The target is the molybdopterin synthase sulfur carrier subunit from Gammaproteobacteria.

Target sequence: MTVKIVFFANLREALGVDSVDLQVSGSSSVSTLISQLAKRYSSEWLELLTAENIRIAVNHEMINEDAVVVDGDEVAFFPPVTGG

Starting nanobody sequence: QVQLQESGGGLVQAGGSLRLSCAASGNLRNLILIGWYRQAPGKERELVAGILLDGDLLYADSVKGRFTISRDNAKNTVYLQMNSLKPEDTAVYYCAVRRLPGYDPSSESVYWGQGTQVTVSS

Every structure and every effect on binding described here is computed rather than measured.

Problem: The binder's D54, in CDR2, forms a salt bridge with target K39. What does D54I do?

Solution: Predicted affinity is about the same, and the starting design remains the incumbent. Isoleucine rests against target S35 and Q36, which may offset the lost charge pair.

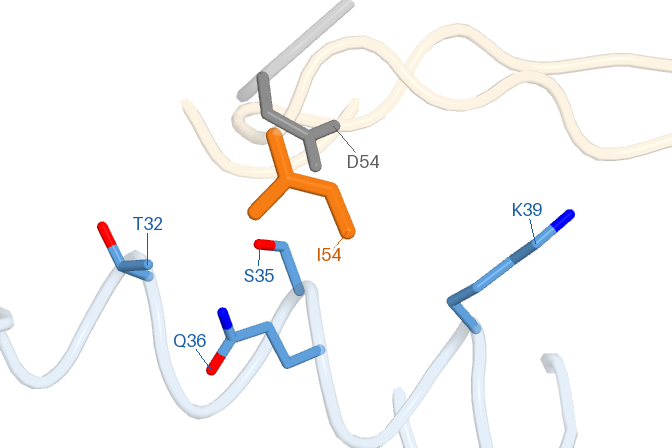
D54I near target T32, S35, Q36 and K39, with the old side chain gray, the new one orange and target residues blue. Each close-up shows one of several predicted models, with close polar atoms joined by dashes; the text counts only contacts that most of the models share.

Problem: N30 in CDR1 grazes target S31 and D66, while L100 in CDR3 lies against target V30 and D66. How does N30R/L100I fare?

Solution: It comes out behind in the prediction. R30 meets target D66, and I100 keeps leucine's partners while adding target I56, so the contacts do not explain the loss.

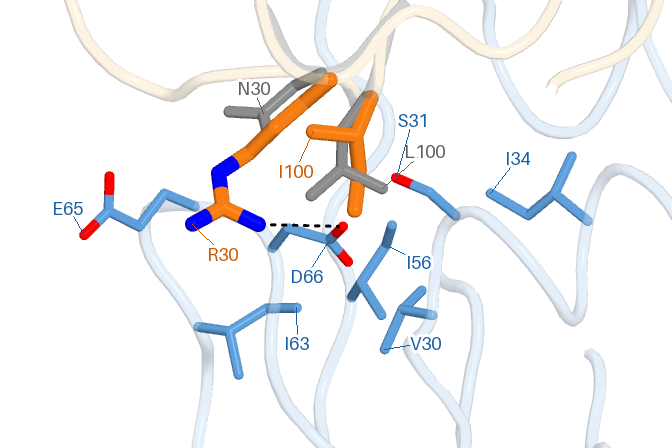
N30R/L100I with target V30, S31, I34, I56 and D66.

Problem: R98 in CDR3 touches target L46 and E47 and hydrogen-bonds to T50. What follows from R98Y/L100V, which also shortens the leucine beside target V30 and D66?

Solution: Computed binding goes down sharply. Y98 touches all three of arginine's partners but lacks the hydrogen bond, a possible cause. V100 adds target S31, and this design alone cannot separate the swaps.

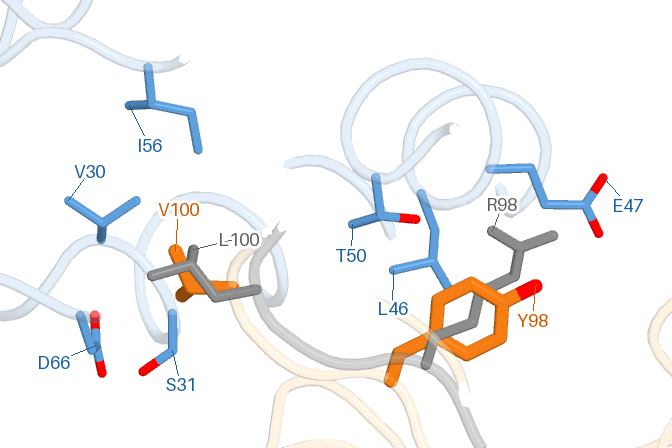
R98Y/L100V with target V30, S31, L46, E47, T50 and D66.

Problem: L52 in CDR2 leans on target S35 and K39. In CDR3, E108 sits near the like-charged target E52, to which V110's backbone hydrogen-bonds. What about L52N/E108L/V110R?

Solution: Predicted affinity is far lower. L108 removes the repulsion, R110 forms a salt bridge with target E47, and N52 hydrogen-bonds to target S35. However, binder positions 52 and 54 lose target K39 and binder L53 loses its packing, so a loosened CDR2 may contribute.

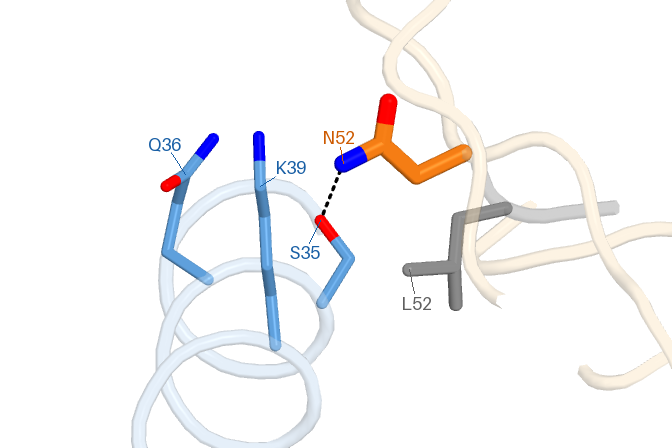
L52N with target S35, Q36 and K39.

Problem: In CDR3, R99 only brushes target T50, and E108 still faces target E52. What does R99K/E108K do?

Solution: This design comes out ahead in the prediction and becomes the incumbent. K99 stays marginal, while K108 lies against target E52. Relief of the repulsion between two acids is the likely reason, though neither swap is tested alone.

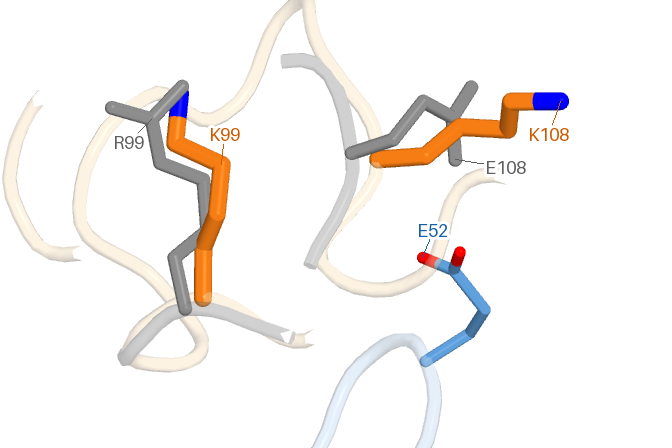
R99K/E108K with target E52.

Problem: I32 in CDR1 touches target S31 and I34, D54 pairs with target K39, and L100 now meets target I56 and D66. How does I32V/D54N/L100V compare?

Solution: Computed binding hardly moves, and the incumbent stays. N54 has no steady partner, but V32 adds target T50 and a backbone hydrogen bond to S35, and V100 touches target V30, S31 and D66. Gains and losses may cancel.

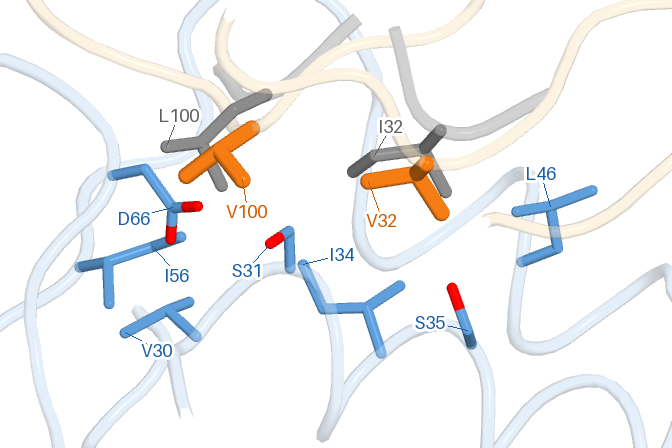
I32V/L100V with target V30, S31, I34, S35, I56 and D66.

Problem: L58 in CDR2 rests on target K39. R98 lies along target L46, E47 and T50, hydrogen-bonding to T50 and the E47 backbone. What is the effect of L58R/R98K?

Solution: The pair is computed to be unfavorable. R58 hydrogen-bonds to target S43 and the A38 backbone. K98 keeps target T50 and forms a salt bridge with E47 but leaves L46, while binder S109 loses its bonds to the target backbone at T50 and A51. Lysine may be a poor substitute for arginine's broad guanidinium group.

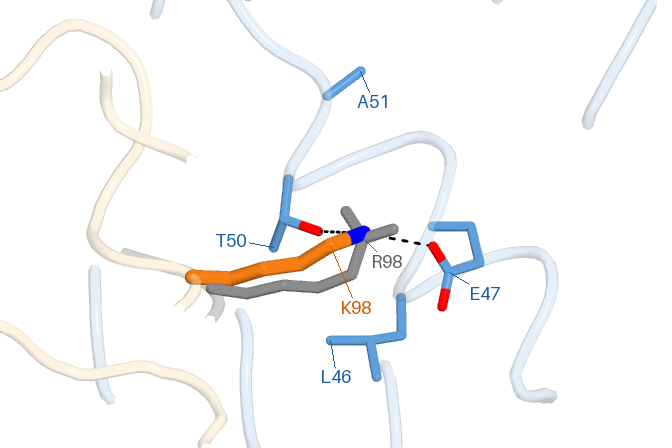
R98K with target L46, E47, T50 and A51.

Problem: L33 in CDR1 sits against target L46. What happens with L33F?

Solution: Computed binding goes up, giving a new incumbent. F33 still meets target L46, and binder L52 now reaches target A38 and L46. The larger ring probably fills out this hydrophobic cluster, outweighing the salt bridge that binder D54 loses.

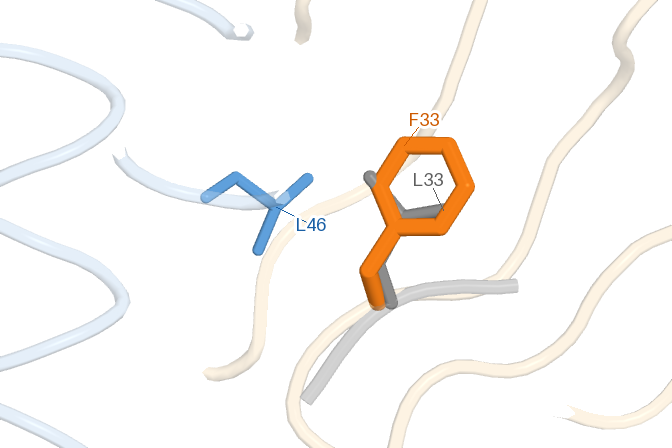
L33F with target L46.

Problem: L58 now only skims target A38, K39, S43 and L46, while R98 spans target L46, E47 and T50. Where does L58I/R98K land?

Solution: Predicted affinity is lower. I58 scarcely reaches target L46. K98 pairs with target E47 but gives up L46 and the hydrogen bond to T50, and binder S109 again loses backbone bonds. The repeated pattern suggests that lysine is the liability.

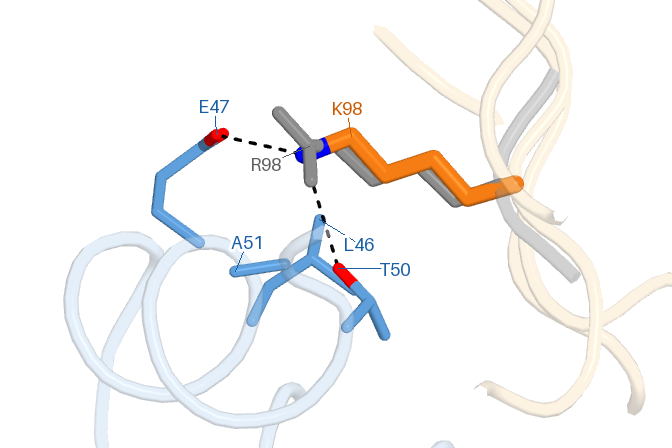
R98K with target L46, E47, T50 and A51.

Problem: I32 contacts target S31, I34 and S35, L100 contacts target V30, I56 and D66, and G102 in CDR3 grazes target I54 and N64. What does I32V/L100V/G102S do?

Solution: The prediction is about level, so the incumbent holds. V32 keeps the same partners, V100 trades target I56 for S31, and S102 hydrogen-bonds to target N64. Valine again seems tolerated at 100, which points to R98Y in the earlier large loss.

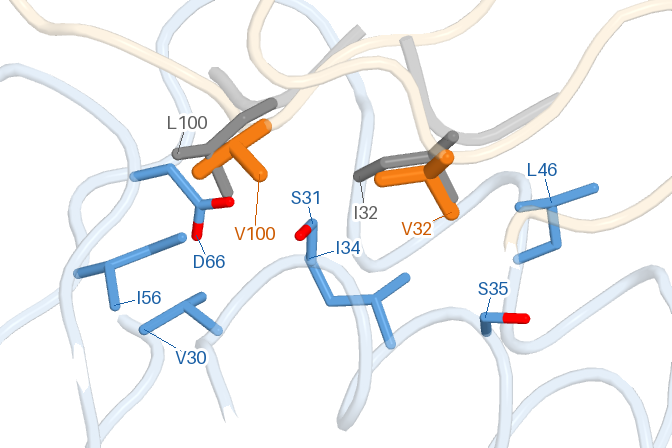
I32V/L100V with target V30, S31, I34, S35, I56 and D66.

Problem: F33 presses on target L46, while S107 and K108 in CDR3 lightly touch target E52. How does F33V/S107Y/K108N fare?

Solution: It comes out behind in the prediction. Y107 finds no steady partner, and N108 lies against target E52. V33 still touches target L46, but binder L52 loses target A38 and L46, suggesting that valine underfills the cluster. The other swaps may share the blame.

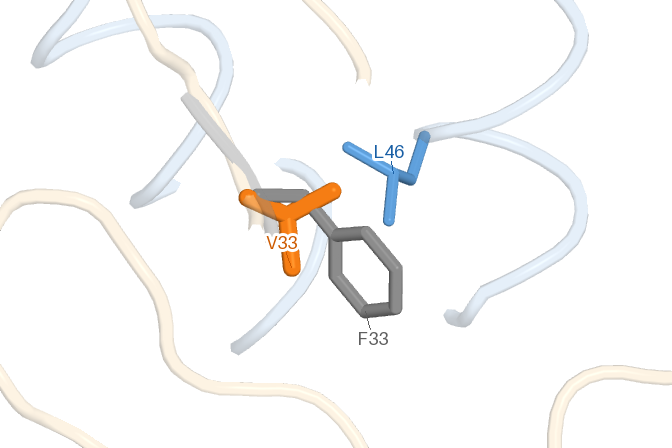
F33V with target L46.

Problem: L100 sits among target V30, I56 and the acidic D66. What does L100R do on its own?

Solution: Computed binding goes down steeply. R100 touches target V30, E65 and D66 without forming a salt bridge and loses I56, while binder S109 loses its bonds to the target backbone. A long, charged side chain probably fits this partly hydrophobic site badly and disturbs the loop.

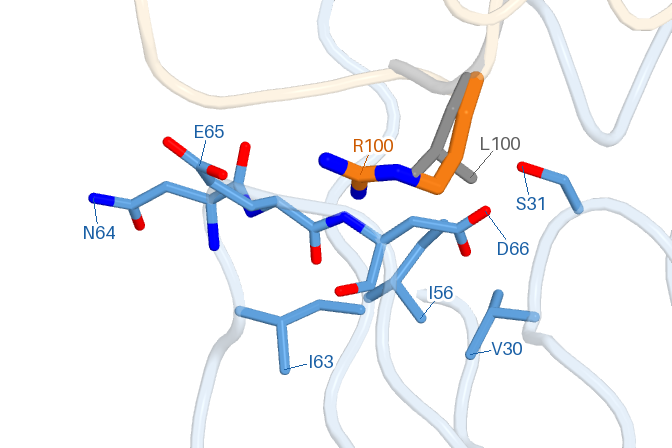
L100R with target V30, I56, E65 and D66.

Problem: G102 makes only glancing contact with target I54 and N64. What does G102S do alone?

Solution: Predicted affinity is essentially unchanged, and glycine stays. Serine hydrogen-bonds to the side chain and backbone of target N64, and binder Y103 adds a backbone bond to it. These bonds may only repay the cost of displacing water.

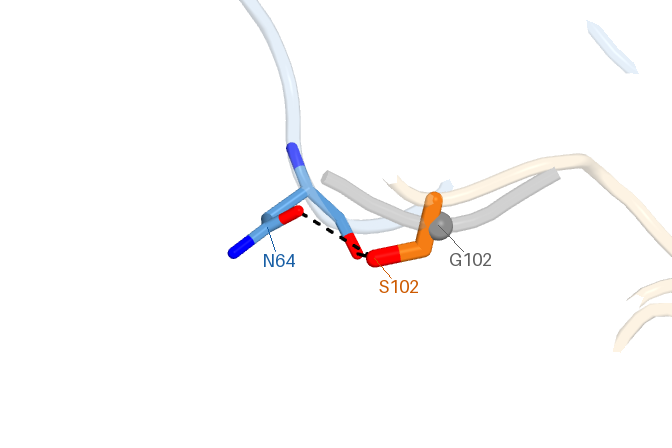
G102S with target N64.

Problem: F33 and L52 share target L46, and L52 also touches target S35, A38 and K39. What comes of F33M/L52N?

Solution: The design is computed to be strongly unfavorable. M33 keeps target L46, but N52 retains only target S35, now with a hydrogen bond. Both designs containing L52N fall far behind, suggesting a need for nonpolar bulk here, although neither isolates the swap.

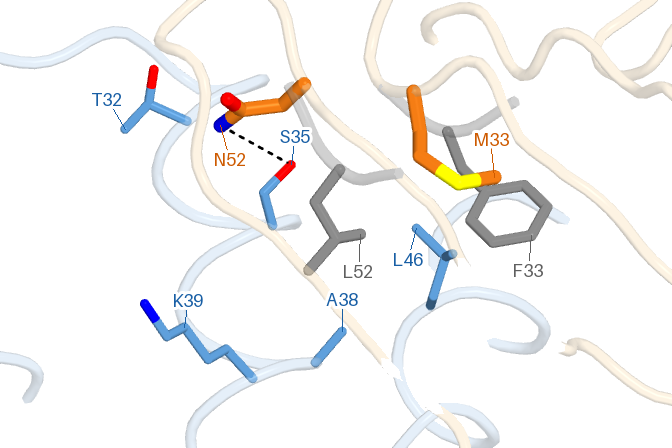
F33M/L52N with target S35, A38, K39 and L46.

Problem: Y103 in CDR3 rests on target M62 and N64, and V110 bonds through its backbone to target E52. What about Y103F/V110R?

Solution: Predicted affinity is much lower. F103 touches target R55 and N64. R110 keeps the backbone bond and, along with binder R98, forms a salt bridge with target E47, but binder L52 loses target A38 and L46. A second arginine may distort this region, though the missing tyrosine hydroxyl could also matter.

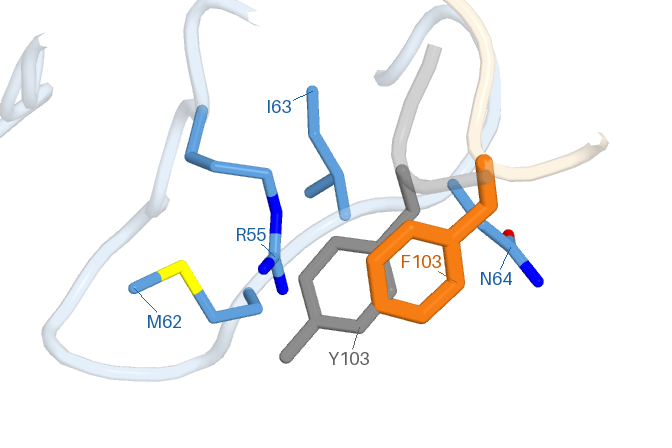
Y103F with target R55, M62, I63 and N64.

Problem: I32 touches target S31, I34 and S35, L53 in CDR2 touches target S31 and T32, and S107 grazes target E52. How does I32V/L53V/S107I compare?

Solution: It comes out ahead in the prediction and takes over as incumbent. V32 exchanges target S35 for T50, V53 keeps only target S31, and I107 settles against target N64, to which binder Y103 now hydrogen-bonds. Better seating of CDR3 is plausible, but no single swap can take the credit.

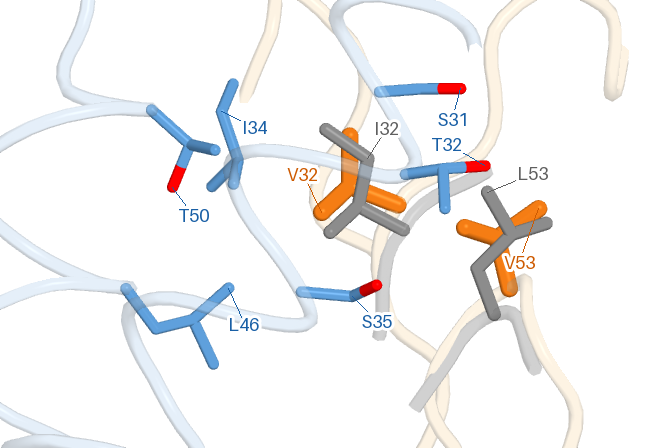
I32V/L53V with target S31, T32, I34, S35 and T50.

The best design overall carries I32V/L33F/L53V/R99K/S107I/E108K. Its predicted affinity is far higher than the starting design's, and its interface is modelled with confidence.

Final sequence: QVQLQESGGGLVQAGGSLRLSCAASGNLRNLVFIGWYRQAPGKERELVAGILVDGDLLYADSVKGRFTISRDNAKNTVYLQMNSLKPEDTAVYYCAVRKLPGYDPSIKSVYWGQGTQVTVSS

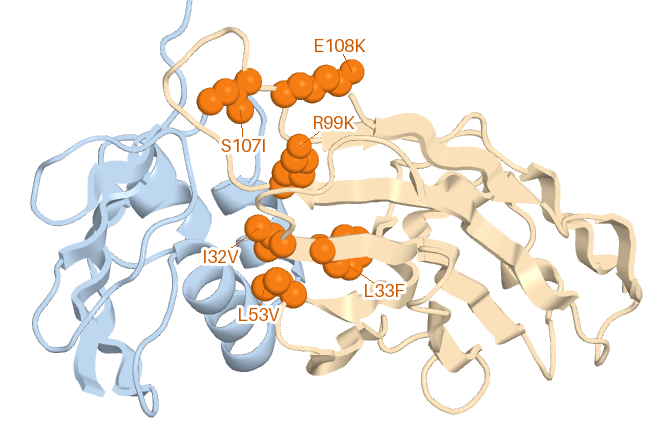
The final complex, with the target pale blue, the binder pale orange and side chains that differ from the start as orange spheres.

The predictions favor a binder that covers target L46 with hydrophobic bulk, using phenylalanine at 33 and leucine at 52. They favor arginine at 98, lying across target L46, E47 and T50, and leucine or valine at 100, near target V30 and D66. Binder S109 and V110 hold the target's T50 to E52 stretch through hydrogen bonds, and lysine seems preferable to an acid at nearby position 108. The best design also sets Y103 and I107 against target N64, and valines at 32 and 53 against target S31.

The clearest thing to avoid is arginine at 100. Combined swaps also argue against asparagine at 52, lysine or tyrosine at 98, and arginine at 110. Positions 54 and 102 appear more forgiving, and added salt bridges or hydrogen bonds do not reliably raise computed binding, especially when existing packing is lost.